# A helical minibinder against a bacterial AraC-type DNA-binding protein

The surface that this binder covers on its target, a bacterial AraC-type DNA-binding protein, is made largely of β-strands. Aliphatic side chains lie alongside basic and acidic ones, with loops and a short helical segment nearby. The binder, 80 residues long, meets this surface mainly through helices 1 and 4.

Target sequence: MMNEISYRKKNDDIECVHYKNWTKTYPPHTHAEHLTLGIVEAGKVCIVMNGASKVFCEGDEFQIPPDVLHEIKPVDDKGYSMLVTCVRVPAQAQTDPDDKSDAPLIELKDSILDQPENLYLIEEMAQDTNISPFHLIRKFKKLYGLTPHQFQIQCKVRKAQKLLEEEKSVCEVTYDAGFCDQSHLDRCFQKIVGMTPKEYKEASSPSENTSTKPGKTSQKDKDLPDRH

Starting binder sequence: SPSPAERRFNATIMRLLARFLIKLGDKYKADVNRVMDLYEANASAEELERAYDEIAAKYRSRLFLFWLRIHVNFAIQLNN

The two are predicted to dock like this:
């Protein structure tokens, strides 16, 4: 049975990728400024978001909000077929101005995304908007798929991934990404990425991980519009 | 003209977008379904744009209106 991947740009905002009989695992990654919408056409695929996994079977649909860390892997050796649509979402389009409480949510999301290492006091932001911390957290989770704390951990891990790719030491990466120590980084990184920061750094070595297209013997493993 | 397979892929994309729009709020369901009905009926660009204008007048949510614009634009493209 032949595996295939095809990429189609439908317009300036919409791209799609069609996976047929695919067996590749996609380690945890994000899609900046893109909403991912998918449907499983055959087989089974496991999608892990924020440490929770769910198996999707033929006919099942899934969505991955922008900037949400996720992993995609086959359930069995028969692999999966799916149609994945990526839709470009500028940051301002993620705002709902009809709800005056949305401004602090967007400010919080953008701040965490930009500087995940900072301290974010949800109680203060909730007080400023005259809503409970519970309501603020619930609305954040509705809009972004994660609580603010979960989103912050994801952004720290993503920053750590980028810094490890830049040949920084694990010690430097720990504090630059906003973790209190290497044990903290290791736990969060393993939970989200599925491997240690050291293993990730070794797998991401610049000498082994050039951007150039591999020879034709390895072309079947290349994923189009994968930002990883 | 798109092939039958390509038509099926495009219809799937339209449905995925519609379901995402409805998840933004149950209040949008009837209006999103109206856009889908027009798309499936091969409505003209003028008809689809009129539907957009009428729906957009009901709501202030920039998030919903952004996604509605993308959804309607794709419908117009496909029914072109």
């Amino acid at each position: 049975m032949m595996n295939e991947i095809s990429y189609r740009k439908k317009n300036d905002d919409i791209e799609c990728v069609h996976y047929k009989n695919w067996t590749k695992t996609y380690p945890p990654h994000t899609h900046a400024e893109h909403l991912t919408l998918g449907i499983v056409e055959a087989g089974k695929v496991c999608i892990v978001m924020n440490g929770a996994s769910k198996v999707f079977c033929e006919g099942d649909e899934f969505q991955i909000p922008p900037d949400v860390l996720h992993e995609i892997k086959p359930v069995d050796d028969k692999g999966y077929s799916m149609l994945v649509t990526c839709v470009r979402v500028p940051a301002q389009a993620q705002t709902d101005p009809d709800d005056k409480s949305d401004a602090p949510l967007i400010e919080l999301k953008d701040s965490i995304l930009d500087q995940p290492e900072n301290l974010y006091l949800i109680e203060e932001m909730a007080q400023d908007t005259n809503i409970s911390p519970f309501h603020l957290i619930r609305k954040f989770k509705k809009l972004y798929g994660l609580t603010p704390h979960q989103f912050q951990i994801q952004c720290k891990v993503r920053k750590a991934q980028k810094l490890l790719e830049e040949e920084k030491s694990v010690c430097e990466v720990t504090y630059d990404a906003g973790f209190c120590d290497q044990s903290h980084l290791d736990r969060c990184f393993q939970k989200i990425v599925g491997m240690t920061p050291k293993e990730y750094k070794e797998a991401s070595s610049p000498s082994e991980n050039t951007s150039t297209k591999p020879g034709k013997t390895s072309q079947k493993d290349k994923d189009l519009p994968d930002r990883h | 003209s798109p092939s039958p397979a390509e038509r099926r892929f495009n219809a799937t994309i339209m449905r995925l977008l519609a379901r995402f729009l409805i998840k933004l709020g149950d209040k949008y369901k009837a209006d999103v379904n109206r856009v889908m009905d027009l798309y499936e009926a091969n409505a003209s660009a003028e008809e689809l744009e009129r539907a957009y204008d009428e729906i957009a007048a009901k709501y202030r949510s920039r998030l919903f209106l952004f996604w509605l614009r993308i959804h309607v634009n794709f419908a117009i493209q496909l029914n072109n």

All structures and effects on binding described here are computed, not measured. Each trial makes one replacement in the reference, the best design so far, and is compared with it. The starting binder is the first reference.

## Trial 1: Phe9→Glu

The prediction for Phe9→Glu, in short, is far better binding. On helix 1, the phenylalanine rests against the target's Arg8 and His18. Glutamate instead forms salt bridges with target Arg8 and Lys10, hydrogen-bonds to His18 and touches Cys16 and Leu83, while binder Leu16 loses contact with target Gly38. A carboxylate probably complements this basic patch better than an aromatic ring does. The variant becomes the reference.

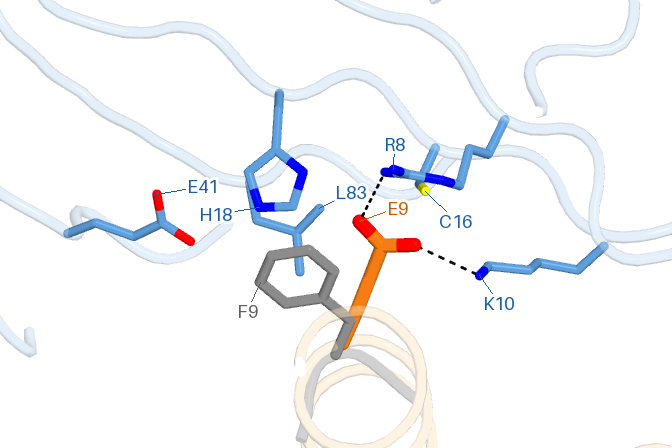
Phe9→Glu, with the old side chain gray, the new one orange and target residues, including Arg8, Lys10 and His18, blue. Dashes in these pictures mark polar contacts in a single prediction; the description keeps to bonds found in a majority of the models.

## Trial 2: Arg62→Phe

Predicted affinity after Arg62→Phe is essentially unchanged. At the start of helix 4, contact with target Pro97 gives way to contact with Pro90 and Gln92. Binder Leu17 and Phe66 gain target Val87 and Arg88, respectively, and binder Trp67 trades target Val87 for a hydrogen bond to the Arg88 backbone. The rearrangement brings no evident net benefit, and Arg62 stays.

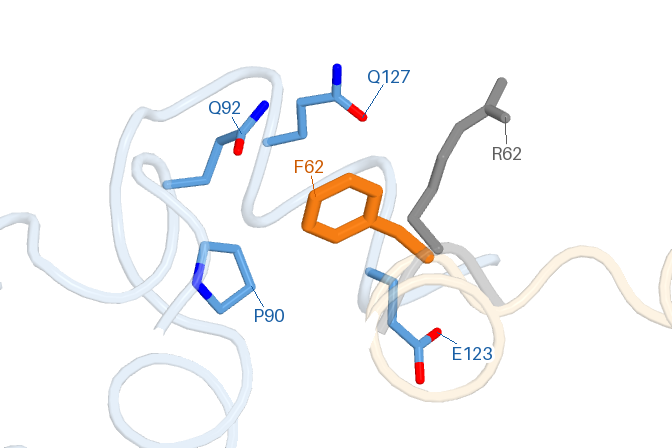
Arg62→Phe near target Pro90 and Gln92, with the old binder superimposed on the new pose.

## Trial 3: Arg62→Lys

Were the binder to take on Arg62→Lys, no real change in binding would be expected. Lysine keeps the positive charge but leaves target Pro97 without finding another lasting partner, which suggests that the proline contact is worth little. The reference stands.

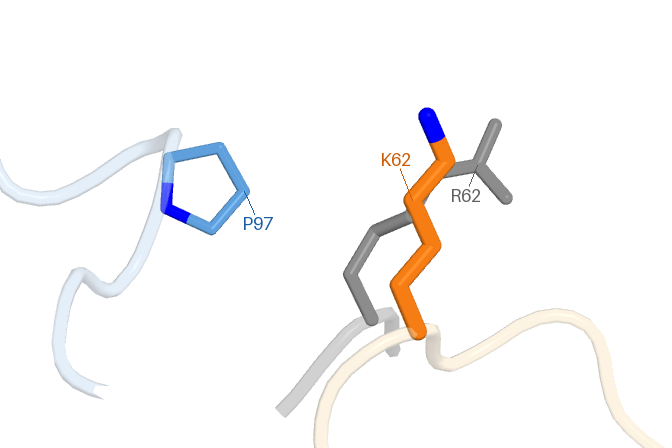
Arg62→Lys beside target Pro97.

## Trial 4: Phe20→Tyr

Swapping in Phe20→Tyr leaves an equally good binder, by computation. Either ring on helix 1 lies against target Leu35, Leu37 and Gln63, and binder Lys23 gains a hydrogen bond to that glutamine. The site seems to accept the added hydroxyl without rewarding it. Phe20 is kept.

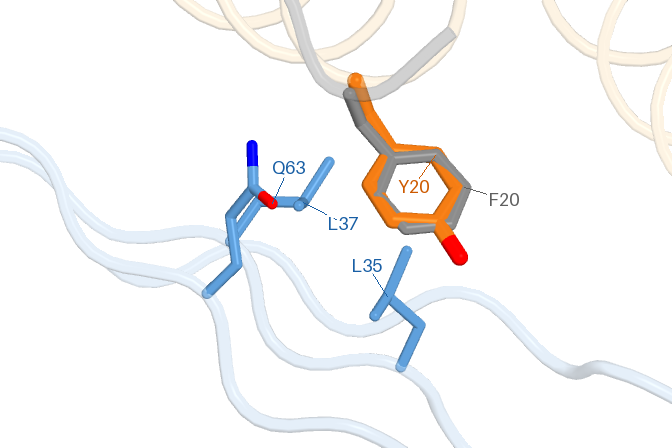
Phe20→Tyr with target Leu35, Leu37 and Gln63.

## Trial 5: Trp67→Val

With Trp67→Val adopted, the target is predicted to be held more tightly. The tryptophan on helix 4 covers target Leu35, Val87 and Val89, whereas valine only grazes Val89. Lost contact does not explain a gain, although the bulky indole may have been awkward to accommodate. This variant, carrying both Glu9 and Val67, becomes the reference.

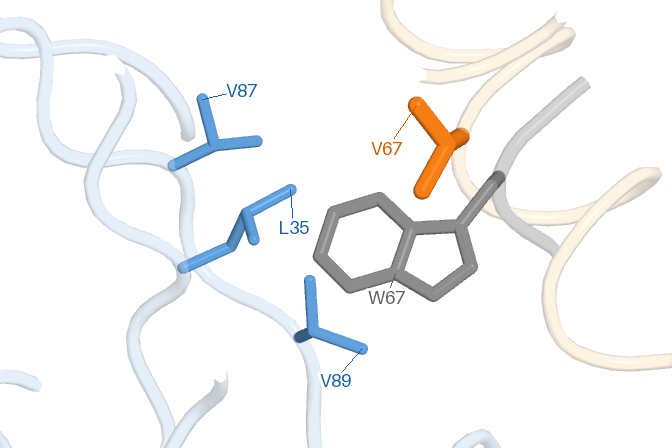
Trp67→Val with target Leu35, Val87 and Val89.

## Trial 6: Arg15→Leu

For Arg15→Leu, the computed verdict is little or no change. Helix 1 gives up a salt bridge to target Glu61, and leucine finds no consistent partner; binder Glu6 gains contact with target Arg8. The bridge may be dispensable because binder Arg19 also pairs with Glu61. Arg15 remains.

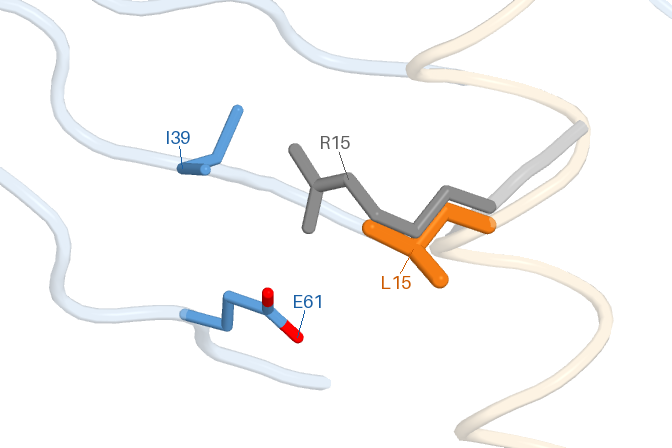
Arg15→Leu near target Ile39 and Glu61.

## Trial 7: Leu63→Ile

Modelled affinity after Leu63→Ile is about the same. Leucine on helix 4 merely brushes target Val89 and Ala93. Isoleucine settles against Val89, and its backbone hydrogen-bonds to that of Ala93, while binder Glu9 adds packing against target Arg8. The closer fit yields no clear advantage and is not carried forward.

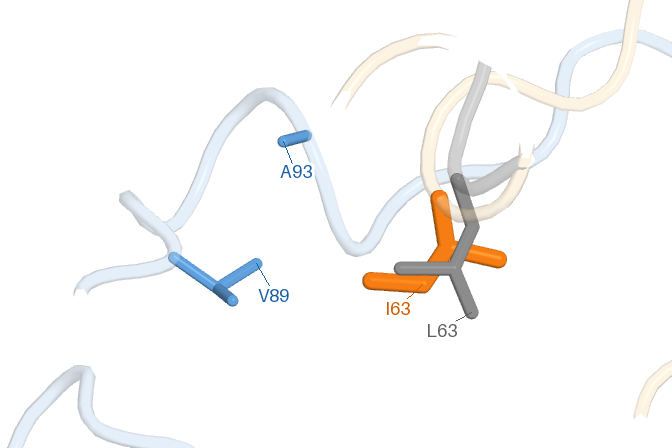
Leu63→Ile beside target Val89 and Ala93.

## Trial 8: Glu6→Arg

If the binder took on Glu6→Arg, the predicted result would be much the same binding. The salt bridge from this helix 1 position to target Lys10 disappears. Arginine lies against target Arg8, bringing its positive charge near both basic residues. Packing may offset the repulsion, or solvent may screen it. The reference keeps Glu6.

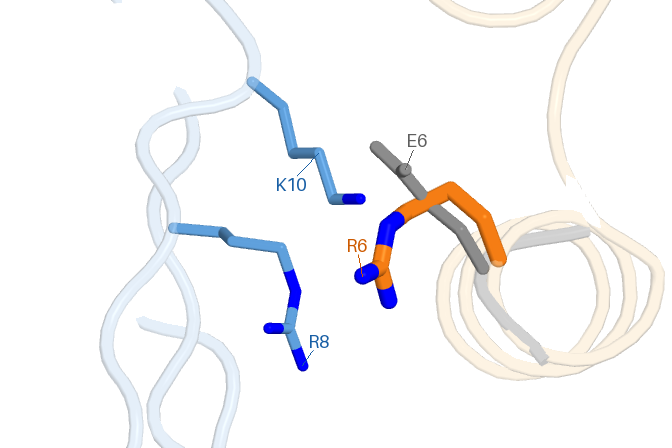
Glu6→Arg near target Arg8 and Lys10, with the old binder superimposed on the new pose.

## Trial 9: Leu17→Ile

Introducing Leu17→Ile is expected to leave the binder about as strong as before. Both isomers reach target Leu37 from helix 1, and isoleucine also meets Val87; binder Arg62 gains contact with target Asp96. This hydrophobic spot apparently accepts either branching pattern. Leu17 stays.

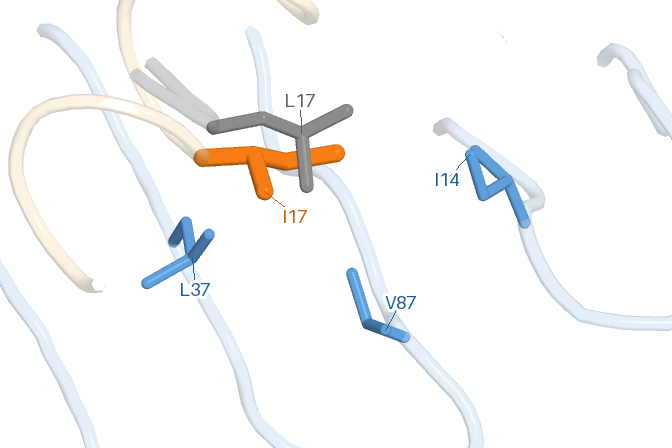
Leu17→Ile among target Ile14, Leu37 and Val87.

## Trial 10: Lys23→Ser

Should Lys23→Ser be adopted, the modelled hold on the target is about equally tight. The helix 1 lysine only skims target Gln63, whereas serine hydrogen-bonds to it. Binder Glu9 adds packing against target Arg8, and binder Arg62 a hydrogen bond to target Thr95. Such bonds may do little more than replace bonds to water. The reference is unchanged.

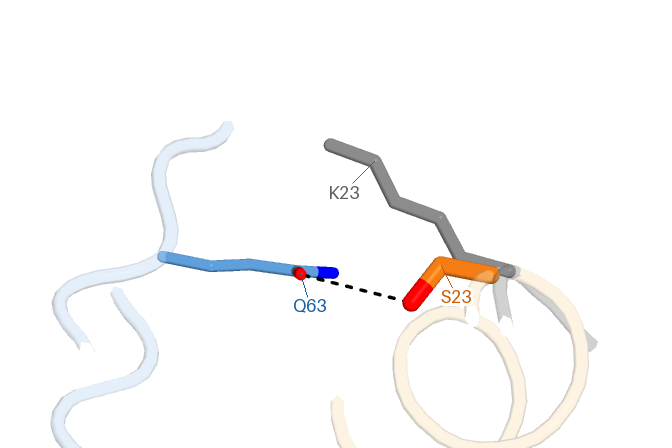
Lys23→Ser beside target Gln63.

## Trial 11: Ile13→Leu

In brief, Ile13→Leu is predicted to bind worse. Isoleucine, midway along helix 1, sits against target Lys10, Cys16 and Thr85. Leucine keeps these neighbours and adds Leu83, while binder Arg62 hydrogen-bonds to target Thr95. The contacts alone do not account for the loss; the β-branched shape may simply fit these strands better. Ile13 is retained.

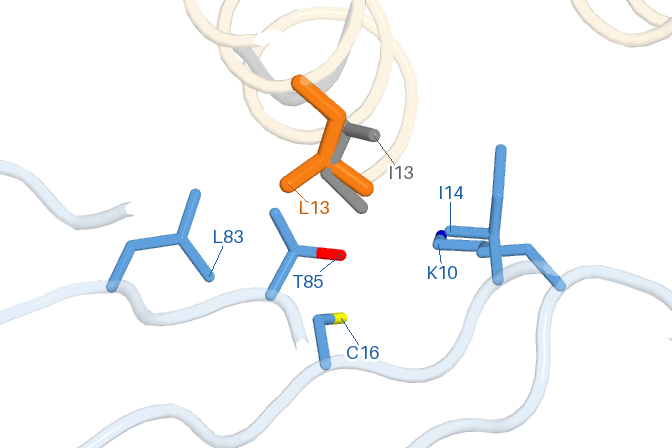
Ile13→Leu among target Lys10, Cys16, Leu83 and Thr85.

## Trial 12: Phe66→His

Computed affinity holds roughly level after Phe66→His. The imidazole on helix 4 preserves the phenyl ring's contacts with target Val89, Pro90 and Ala93 and adds a hydrogen bond to the Arg88 backbone. Binder Glu6 also gains contact with target Arg8. The new bond perhaps just repays the cost of desolvating a more polar ring. Phe66 stays.

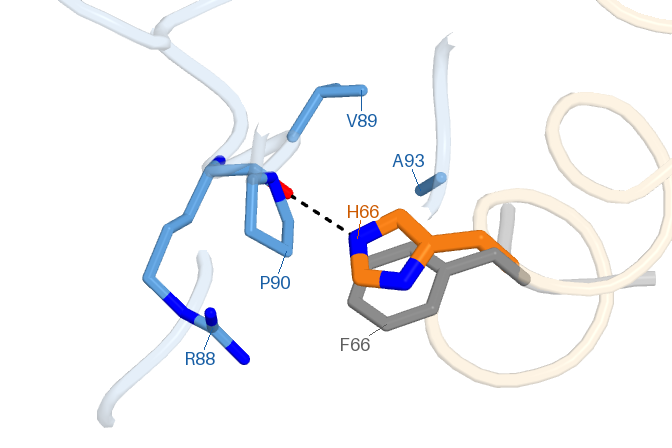
Phe66→His with target Arg88, Val89, Pro90 and Ala93.

## Trial 13: Leu16→Tyr

Were the binder to carry Leu16→Tyr, the result would be a large predicted loss of binding. Leucine on helix 1 lies over target Leu37, Gly38, Ile39 and Glu61. Tyrosine touches the same residues and even hydrogen-bonds to the Ile39 backbone, so no missing contact explains the result. Its long, rigid ring plausibly crowds a place where the helix sits close to the strands. The reference keeps Leu16.

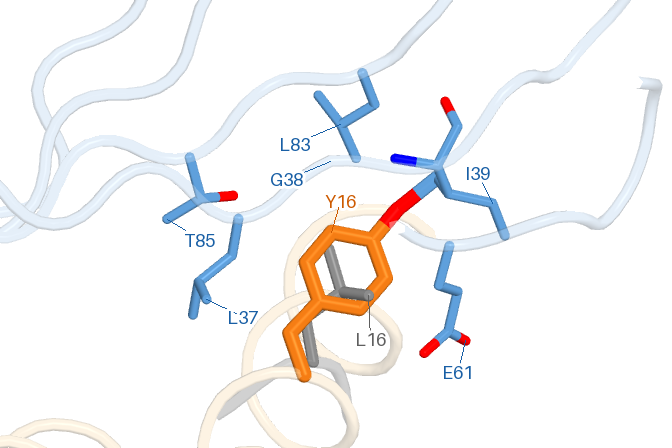
Leu16→Tyr with target Leu37, Gly38, Ile39 and Glu61.

## Trial 14: Phe66→Lys

Swapping in Phe66→Lys gives a binder of similar predicted strength. Lysine still touches target Pro90 and Ala93, but loses Val89 and puts its charge near that of Arg88. Together with the histidine variant, this suggests that the position needs no aromatic ring. The replacement is not carried forward.

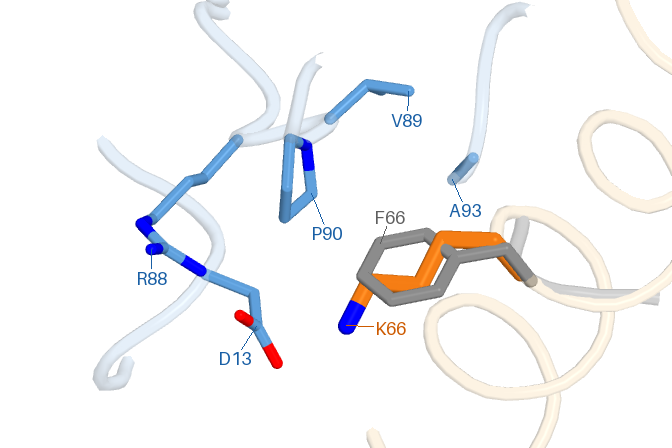
Phe66→Lys near target Arg88, Val89, Pro90 and Ala93.

## Trial 15: Ile70→Asn

With Ile70→Asn in place, the target is expected to be held about as tightly. Isoleucine on helix 4 contacts target Asp13, Ile14 and Val87, and asparagine retains only Asp13. Binder Arg62 gains a hydrogen bond to target Thr95. The lost hydrophobic contacts seem either minor or compensated. Ile70 remains.

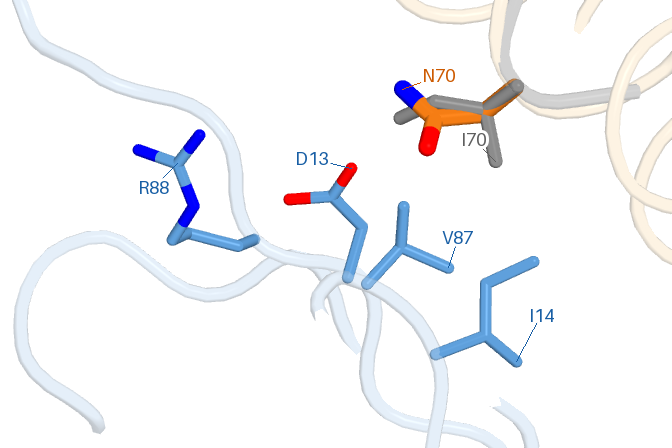
Ile70→Asn with target Asp13, Ile14 and Val87.

## Trial 16: Arg15→Lys

The short prediction for Arg15→Lys is no appreciable change. Although still positive, lysine does not maintain the salt bridge to target Glu61 or any other persistent contact. As with leucine here, the bridge appears to contribute little. The reference stands.

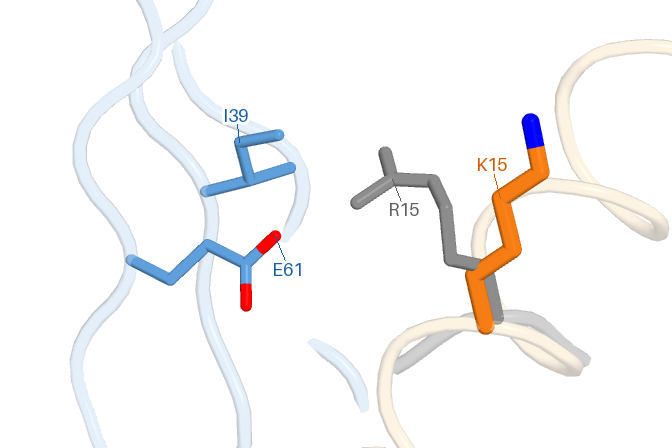
Arg15→Lys near target Ile39 and Glu61.

## Trial 17: Asp53→Arg

Expected affinity after Asp53→Arg is much as before. The position lies on helix 3, where neither side chain engages the target consistently, which probably explains why reversing the charge matters so little. Asp53 is kept.

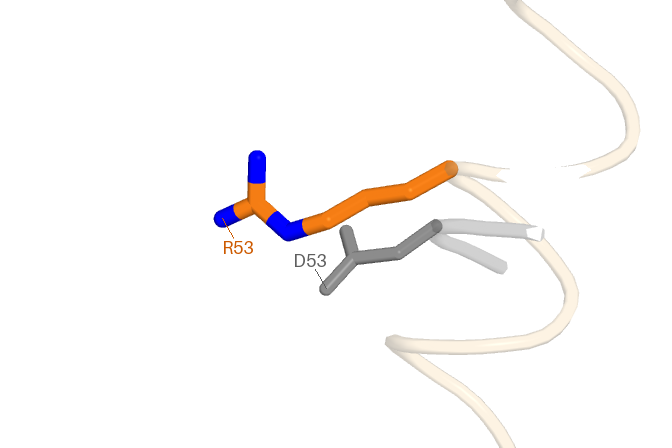
Asp53→Arg, with no target residue near enough to be drawn.

## Trial 18: Arg62→Ile

If the binder took on Arg62→Ile, computed binding would stay about the same. In the current reference, the arginine touches target Ala93; isoleucine touches both Ala93 and Pro97. Basic, aromatic and aliphatic side chains all fare alike here, suggesting a permissive position. Arg62 stays.

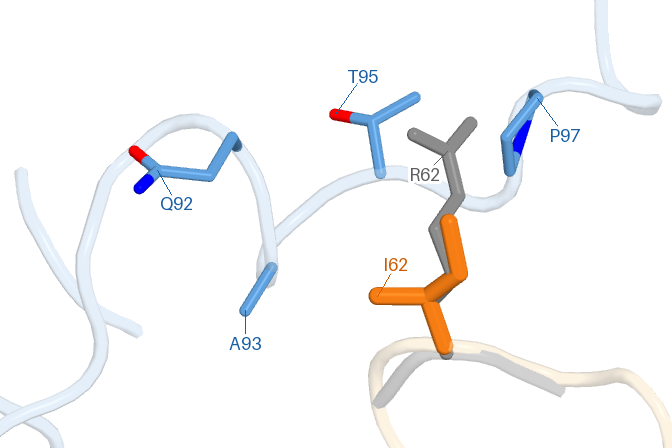
Arg62→Ile near target Gln92, Ala93, Thr95 and Pro97.

## The final design

The best design of the series carries Phe9→Glu and Trp67→Val. It is predicted to bind far better than the starting binder, and its interface is modelled with confidence.

Final binder sequence: SPSPAERRENATIMRLLARFLIKLGDKYKADVNRVMDLYEANASAEELERAYDEIAAKYRSRLFLFVLRIHVNFAIQLNN

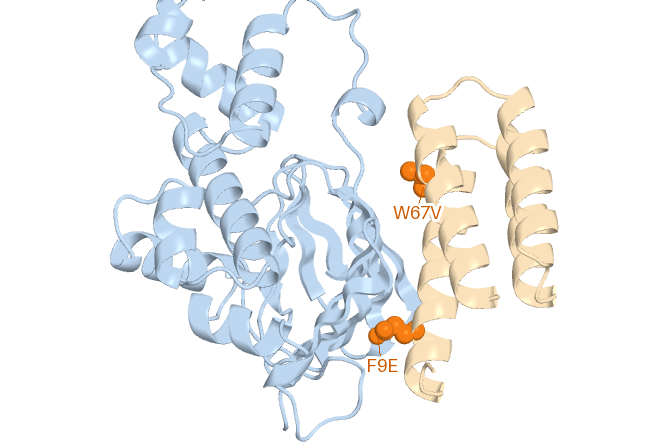
The whole final complex, with the target pale blue, the binder pale orange and the side chains that differ from the start as orange spheres.

## What the target wants from a binder

The predictions place the most demanding positions on helix 1, facing the target's strands. They favor glutamate at binder position 9, paired with target Arg8 and Lys10; β-branched isoleucine at 13, against target Lys10, Cys16 and Thr85; and leucine at 16, over target Leu37, Gly38 and Ile39. On helix 4 they favor compact valine over tryptophan at 67, even though it touches less of the target.

Around these positions the models allow more latitude. Binder position 17 accepts leucine or isoleucine, and 20 accepts phenylalanine or tyrosine. Positions 6, 15, 23, 62, 63, 66 and 70 each tolerate the single replacements tried. Binder Asn10, Thr12, Arg19, Phe74 and Gln77 also contact the target, but no trial tests their importance.

The choices to avoid, on these predictions, are tyrosine at 16, phenylalanine at 9, leucine at 13 and tryptophan at 67. An added hydrogen bond or contact is no assurance of better predicted binding. What the predictions appear to favor is a negative charge placed within the basic patch, together with aliphatic side chains of suitable size and shape along the strands.